# Side chains at the interface of a minibinder and RecQ-mediated genome instability protein 2

The target is RecQ-mediated genome instability protein 2, from Euphyllophyta.

Target sequence: MDYNLAALKLLSGQLKNARQSQSQDSSTPSALTLFGILFQRAWLQGILVSGSTEQGHFILDDGSGIIELSLSNEFRQRNWKLGMYVMVVGAYSLRSGEPPVIKVHKMVDLSPFPDREAMWHLEVIEAYKLFYDE

Starting binder sequence: MTEAELVRTAARNLRRLLERLRRMPGSRRDLDELLFEARRLKELYADDPAAAAIFGDLEREVEAGIVEYDAEERRRGRN

Computed backbone of the complex, before any changes:
Amino acid sequence: MDYNLAALKLLSGQLKNARQSQSQDSSTPSALTLFGILFQRAWLQGILVSGSTEQGHFILDDGSGIIELSLSNEFRQRNWKLGMYVMVVGAYSLRSGEPPVIKVHKMVDLSPFPDREAMWHLEVIEAYKLFYDE
Amino acid sequence: MTEAELVRTAARNLRRLLERLRRMPGSRRDLDELLFEARRLKELYADDPAAAAIFGDLEREVEAGIVEYDAEERRRGRN
């Protein structure tokens, strides 16, 4: 994973337009493009609506769409429950023949801060207008 | 997802937040922050009349919610 690329603040619905970046050197990890920007990681916030810690997978719903989260063993130490509002940062992975997935690198329970859900949409629009819009 | 869809989604979610915050004791600062952000987005979209109208409507709804919140706080404070 190349952490030199900043995570983009996004709604899950925006990720539908992400495309594989073409690389001349097949030994170099490919990045994705979205809005003409190279990226590897997405920064999302939303509600856990299905899945379980035991399965290591959740579906996150942020009001614009849904996206699958894949949790490594380190995140399975915490009891994540459906209905929690969470922040996640992780690598976005396009998969042939399967839905895309976020491989989680950071996950935080924001349920104690109920105003964060709608403020997140403002933050995403602001980031889009200031930094991602051409 | 188009920019117009993004704007409509944000406005819908902000209205949900407004309804929660109006009824929540101790949320006055959060209502002020929501008003500030609605105004900022209205300015950012000044060159898009449809989006500016959406955030302008939201701004007015938040202002009305703050008035109602403050009136309710005054009723509680009369005891």
């Amino acid at each position: 994973m190349d952490y030199n690329l900043a995570a983009l603040k996004l709604l899950s619905g925006q990720l539908k337009n992400a495309r594989q970046s073409q690389s001349q050197d097949s030994s170099t990890p490919s990045a994705l493009t979205l809005f003409g920007i190279l990226f590897q990681r997405a920064w999302l916030q939303g509600i856990l609506v299905s899945g379980s810690t035991e399965q290591g997978h959740f579906i996150l719903d942020d009001g614009s769409g849904i996206i699958e989260l894949s949790l490594s063993n380190e995140f399975r130490q915490r009891n994540w429950k459906l209905g929690m509002y969470v922040m996640v940062v992780g690598a976005y992975s396009l998969r042939s023949g399967e839905p895309p997935v976020i491989k989680v690198h950071k996950m935080v329970d924001l349920s104690p801060f109920p105003d964060r859900e709608a403020m997140w949409h403002l933050e995403v629009i602001e980031a889009y207008k200031l930094f991602y819009d051409e | 997802m188009t920019e117009a869809e993004l704007v409509r989604t944000a406005a819908r979610n902000l209205r949900r937040l407004l309804e929660r915050l109006r009824r929540m004791p101790g949320s006055r600062r959060d209502l002020d922050e929501l008003l500030f952000e609605a105004r900022r987005l209205k300015e950012l979209y000044a060159d898009d009349p449809a989006a500016a109208a959406i955030f302008g409507d939201l701004e007015r709804e938040v202002e009305a919610g703050i008035v109602e919140y403050d009136a309710e706080e005054r009723r509680r404070g009369r005891n």

Every structure and binding outcome here is a computed prediction, with no affinity measurement behind it.

## The N-terminus, helix 1 and their neighbours

Step 1 applies M1Q/L6Q/E37K to the starting design, the first parent, and the combination is predicted to be harmless. At the binder's N-terminus, Q1 gives up methionine's contacts with target G13, Q14 and S64. In helix 1, L6 nestles against target L11, I125 and Y128, whereas Q6 only grazes Q14 and I125.

In helix 2, E37K turns a like-charge pairing with target E126 into a salt bridge. That gain may offset the lost packing, but the effects cannot be separated. The parent is replaced only by a variant that improves on it, so it stays.

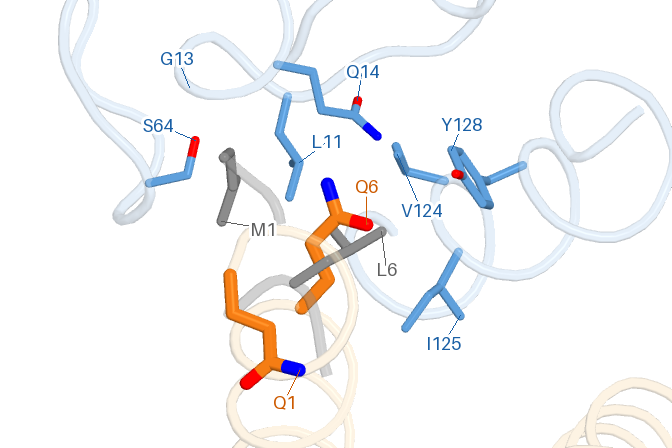
Binder edits L6Q and M1Q near target L11, Q14, S64, I125 and Y128, with old side chains in gray, new ones in orange and target residues in blue. Dashes in these pictures mark polar contacts in a single prediction; a bond that most other predictions lack is treated as absent in the text.

In step 2, M24S is predicted to be neutral. Neither methionine nor serine makes a lasting target contact from this binder loop, which probably explains the indifference. Binder L17 loses its contact with target D115 at no evident cost, and the parent stands.

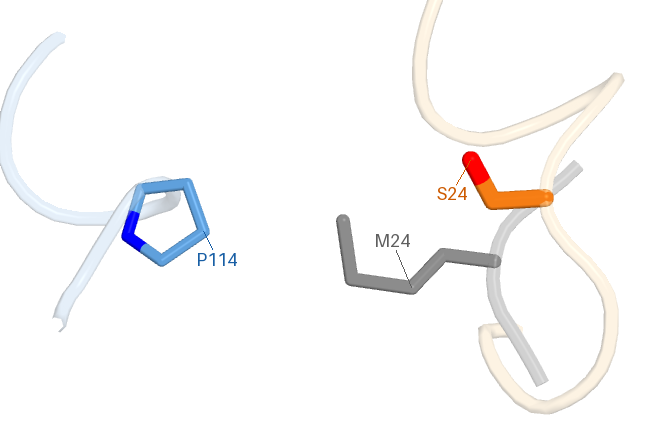
Binder edit M24S, shown with target P114.

Step 3, E3D/A10K/L21E, is predicted to be harmful and is dropped. In the parent's helix 1, E3 lies against target Y128, A10 meets target I125, and L21 brushes target D115. The variant cannot be placed reliably, so its contacts are unknown. Lysine may crowd the space that alanine fits, or E21 may be repelled by target D115, but no single edit can be blamed.

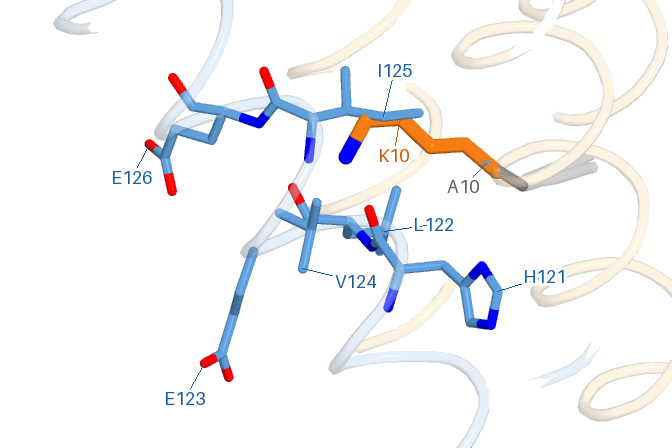
Binder edit A10K beside target H121 to E126, with the variant laid onto the parent's pose.

Step 4 makes L6D alone, and the prediction is that it is very harmful. The leucine's contacts with target L11, I125 and Y128 are largely hydrophobic, and with aspartate no dependable binding arrangement emerges. A carboxylate would have to shed water here with little compensation. Since uncharged glutamine is tolerated alongside other edits in step 1, burying a charge may cost more than losing the leucine's packing.

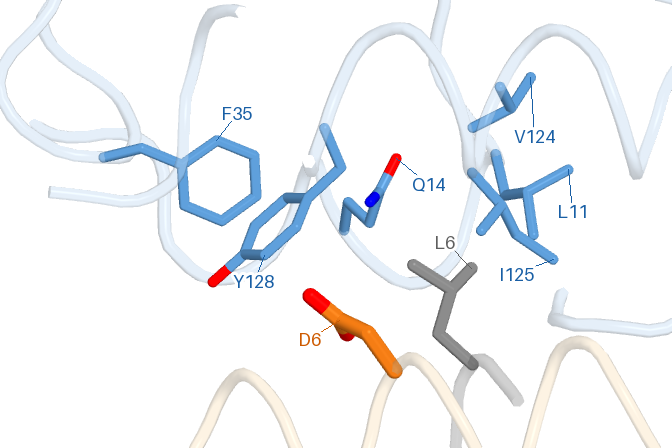
Binder edit L6D among target L11, Q14, F35, V124, I125 and Y128.

R12S, in step 5, is predicted to be harmless. The arginine reaches from helix 1 to hydrogen-bond with the backbone of target G63, while the short serine finds no steady partner. The bond seems to be worth little, perhaps because water can replace it. The parent keeps R12.

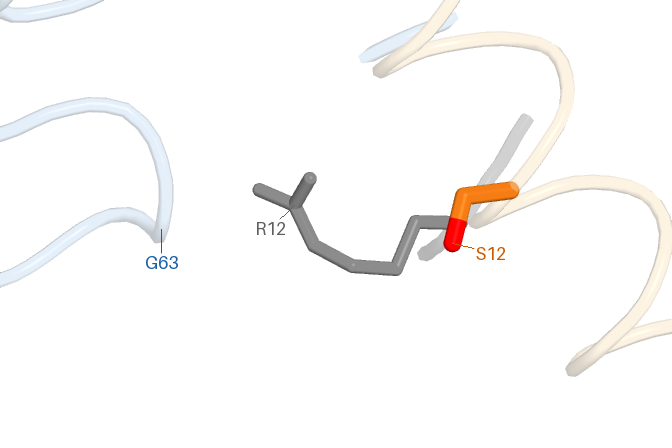
Binder edit R12S, shown with target G63.

For step 6, N13H, the predicted effect is neutral. Histidine preserves this helix 1 position's hydrogen bond and packing with target H121, and also touches target E117 and A118. Elsewhere, binder M1, V7 and L44 gain contacts while T9 loses one. A wider set of contacts need not make a better design, and the edit is not carried forward.

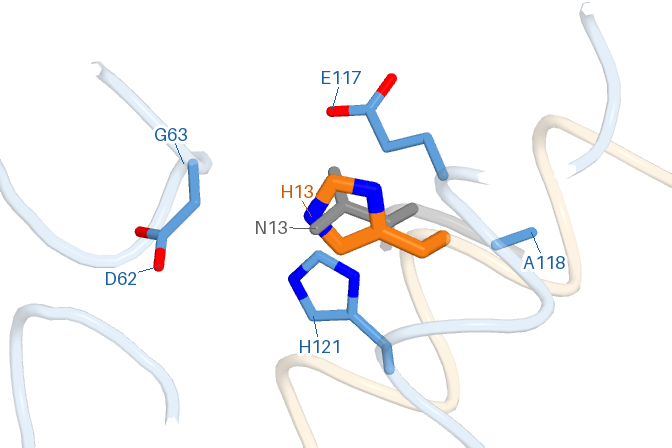
Binder edit N13H near target D62, G63, E117, A118 and H121.

## Helix 2 and the target helix it faces

Step 7 introduces L41Q, which is predicted to be harmful. Binder L41 extends from helix 2 onto target L122 and I125, and the glutamine variant has no trustworthy placement. The likely reason is that a polar amide finds no hydrogen-bond partner on these aliphatic side chains. Leucine stays.

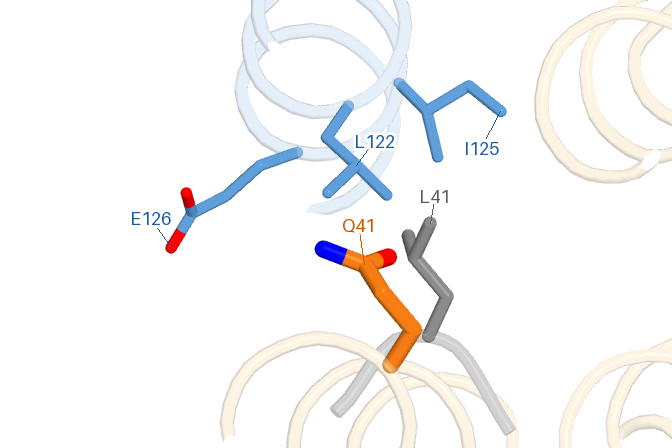
Binder edit L41Q beside target L122, I125 and E126.

Together, the edits of step 8, L6K/E33L/R40A, are predicted to be very harmful. In the parent, L6 covers target L11, I125 and Y128, E33 skims target M119, and R40 forms a salt bridge with target E126. How the variant would sit is uncertain. A charge at binder position 6 is a reasonable suspect after step 4, although the helix 2 edits may contribute. None is kept.

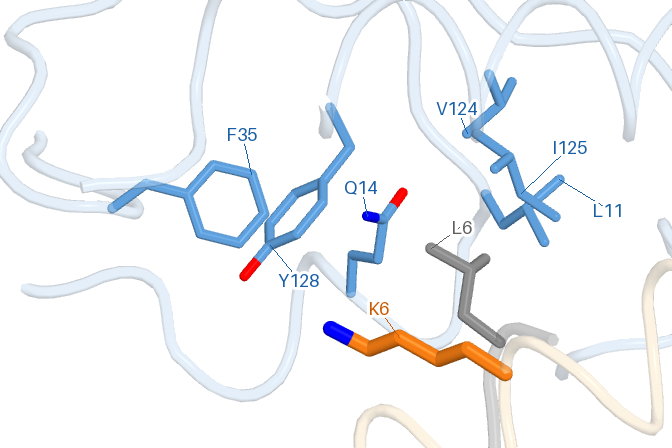
Binder edit L6K near target L11, I125 and Y128, with the variant laid onto the parent's pose.

Step 9 introduces E33A, which is predicted to be very helpful. The glutamate in helix 2 makes only glancing contact with target M119, and the alanine equally little with target D115. Binder A10 and L17 gain contacts with target H121 and E117 respectively, while others disappear, including the hydrogen bond from binder R20 to the backbone of target P114.

These contacts do not explain so large a gain. One possibility is that removing a negative charge eases the approach to a surface bearing acidic D115 and nonpolar M119. The E33A variant becomes the parent.

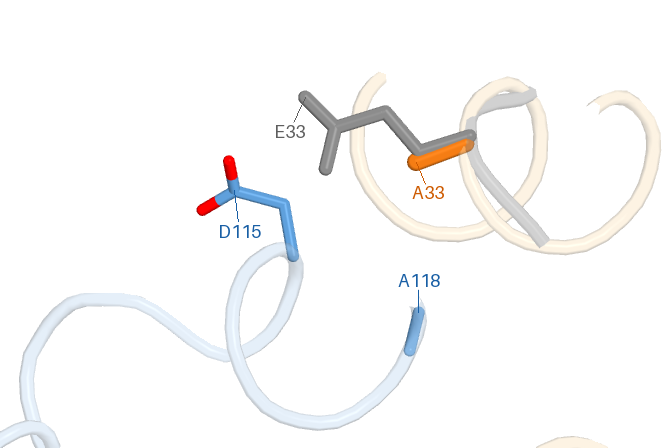
Binder edit E33A near target D115 and A118, with the old binder laid onto the new pose.

In step 10, F36Y is predicted to be harmless. The parent's phenylalanine has no consistent target contact, whereas tyrosine rests on target M119, and neighbouring binder E37 gains a hydrogen bond to that residue's backbone. These additions bring no clear benefit, so F36 remains.

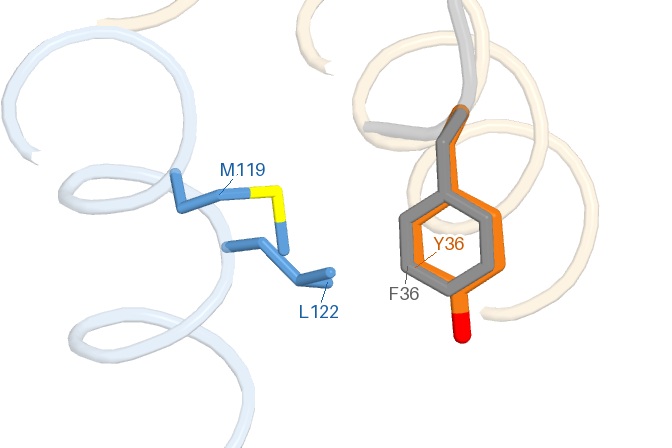
Binder edit F36Y beside target M119 and L122.

D30T, the edit of step 11, is predicted to be helpful. Early in helix 2, D30 touches target P114 and D115, bringing two carboxylates close together. Threonine keeps the proline contact and hydrogen-bonds to D115, and binder A33 now meets target M119. Exchanging repulsion for a compatible partner plausibly accounts for the gain. The parent now carries D30T/E33A.

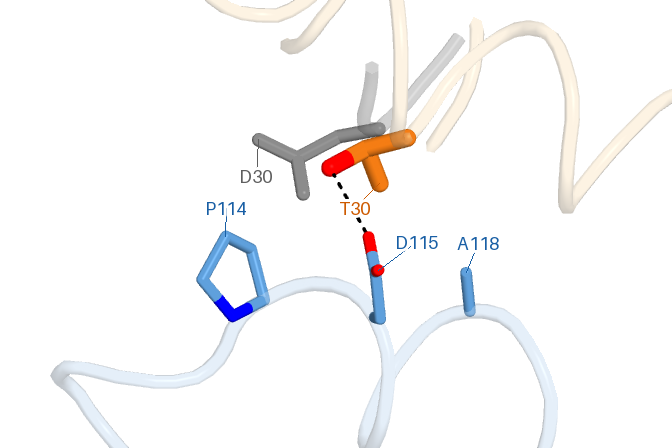
Binder edit D30T near target P114, D115 and A118.

## The rim and core of the interface

Step 12 makes M1F, with a neutral predicted effect. Both residues lie against target G13 and Q14 and hydrogen-bond through their backbone to target N17. Phenylalanine also reaches target S64, while binder A33 loses target M119. As step 1 also suggests, this terminal position seems undemanding about its side chain. The parent is unchanged.

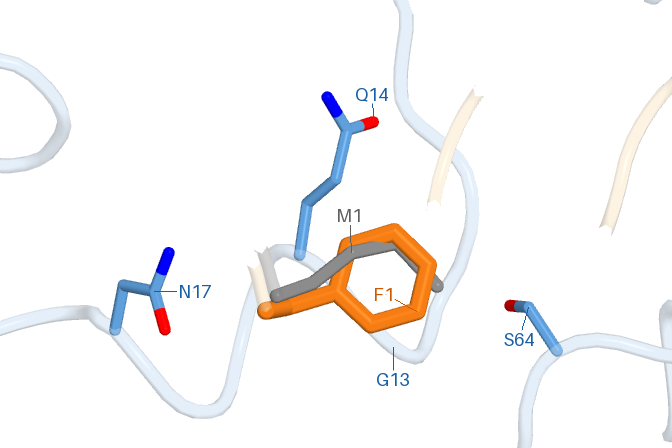
Binder edit M1F among target G13, Q14, N17 and S64.

Step 13 combines L6K/N13Y/E37R and is predicted to be very harmful. Besides the hydrophobic contacts of L6, the parent has hydrogen bonds from N13 to target H121 and the D62 backbone, and its E37 lies along target M119 and L122. The variant's position is too uncertain to read contacts from. L6K again accompanies a large loss, but bulky tyrosine or arginine could also disturb the fit. All three edits are discarded.

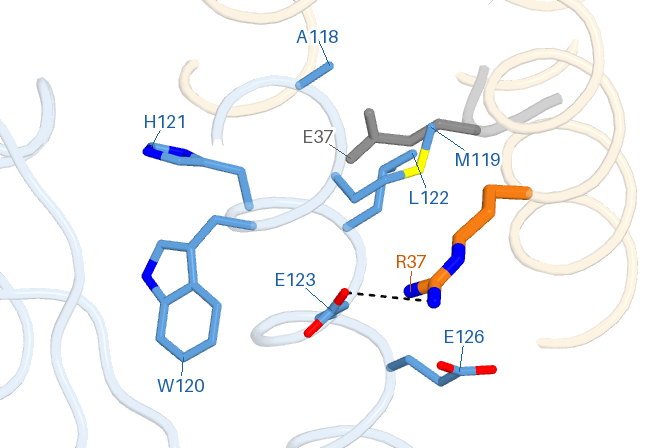
Binder edit E37R near target M119, H121, L122 and E126.

In step 14, L6V/R20D/L41I is predicted to be very harmful and is not kept. Binder V6 touches target Q14 instead of L11, I125 and Y128, and binder I41 meets target E126 instead of L122 and I125. Late in helix 1, R20D removes a salt bridge with target E117. New contacts from binder L14 and D47 do not make up the difference.

Valine and isoleucine are hydrophobic, but they branch nearer the backbone than leucine does. Shape and reach may therefore matter here, although their effect is not isolated from the charge reversal.

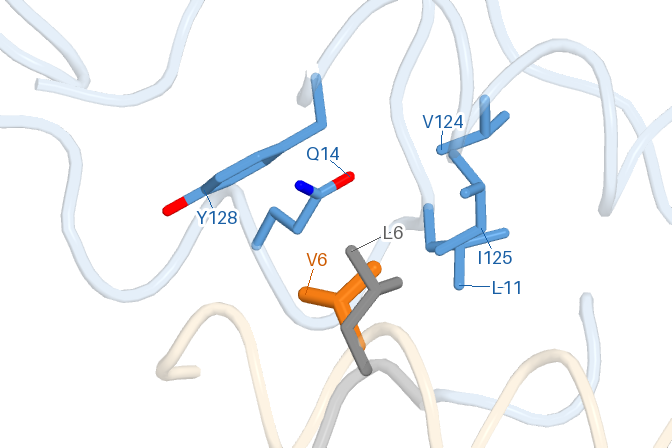
Binder edit L6V among target L11, Q14, V124, I125 and Y128.

For R29N/L44D/Y45T, step 15, the predicted effect is harmful. All three sit in helix 2. R29N loses only a faint contact with target D115. L44D replaces a lightly engaged leucine with a carboxylate next to target E126, and Y45T removes the ring that lies across target I125 and K129. Repulsion and lost packing are both plausible causes, and the parent is retained.

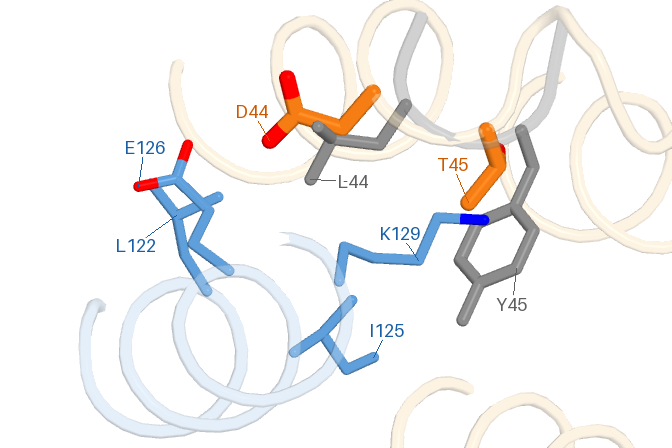
Binder edits L44D and Y45T beside target L122, I125, E126 and K129.

Step 16, R12K, is predicted to be harmless. Lysine keeps the positive charge but loses the hydrogen bond to the backbone of target G63. This agrees with the serine of step 5 in suggesting that the bond is dispensable. The edit is not adopted.

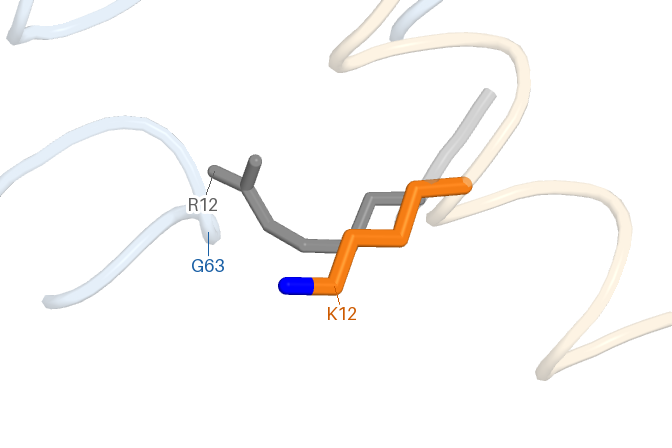
Binder edit R12K, shown with target G63.

Step 17 combines T30V/A33I/E37V and is predicted to be helpful. The edits run along one face of helix 2. V30 gives up threonine's hydrogen bond but sits against target P114 and D115, and I33 offers target M119 a larger nonpolar side chain. V37 keeps contact with target M119 and L122 while losing glutamate's hydrogen bonds to the target backbone. Binder L14, L21 and L44 also gain contacts with target A118, P114 and K129 respectively.

A continuous hydrophobic stripe probably suits this surface better than the polar groups it replaces. The credit belongs to the set, and all three edits are kept.

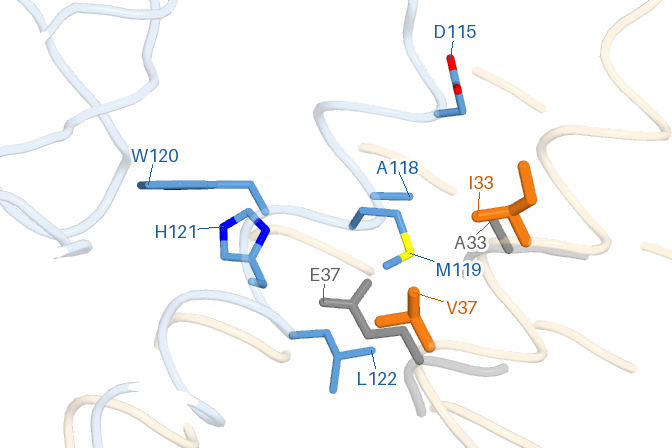
Binder edits E37V and A33I near target D115, A118, M119 and L122.

## The whole interface

The best design overall is that of step 17. It differs from the start by D30V/E33I/E37V and is predicted to be a far better binder, with a confidently modelled interface.

Final binder sequence: MTEAELVRTAARNLRRLLERLRRMPGSRRVLDILLFVARRLKELYADDPAAAAIFGDLEREVEAGIVEYDAEERRRGRN

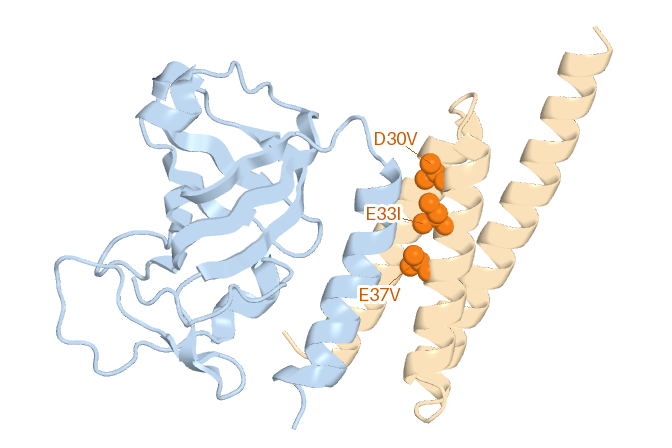
The final complex, with the target in pale blue, the binder in pale orange and the side chains that differ from the start as orange spheres.

The predictions favor a binder that covers the target's hydrophobic residues with well-fitted nonpolar side chains. Leucine is the preferred residue among those tried at binder position 6, facing target L11, I125 and Y128, and at position 41, facing target L122 and I125. A small A10, nonpolar L44, aromatic Y45 and the salt-bridging R20 also look worth keeping in the binder, although that evidence comes only from combined edits.

Along helix 2, the predictions favor uncharged residues at positions 30, 33 and 37, opposite target P114, D115, M119 and L122. Replacing the acid at 30 or 33 helps on its own, and valine, isoleucine and valine make the best set tried. Binder position 13 accepts asparagine or histidine, each hydrogen-bonding to target H121, while positions 1, 12, 24 and 36 tolerate the replacements tried.

The predictions argue against a charge at binder position 6 and a polar amide at 41. They also suggest avoiding acids close to target D115 or E126, and not assuming that another hydrophobic residue can stand in for a well-fitted leucine.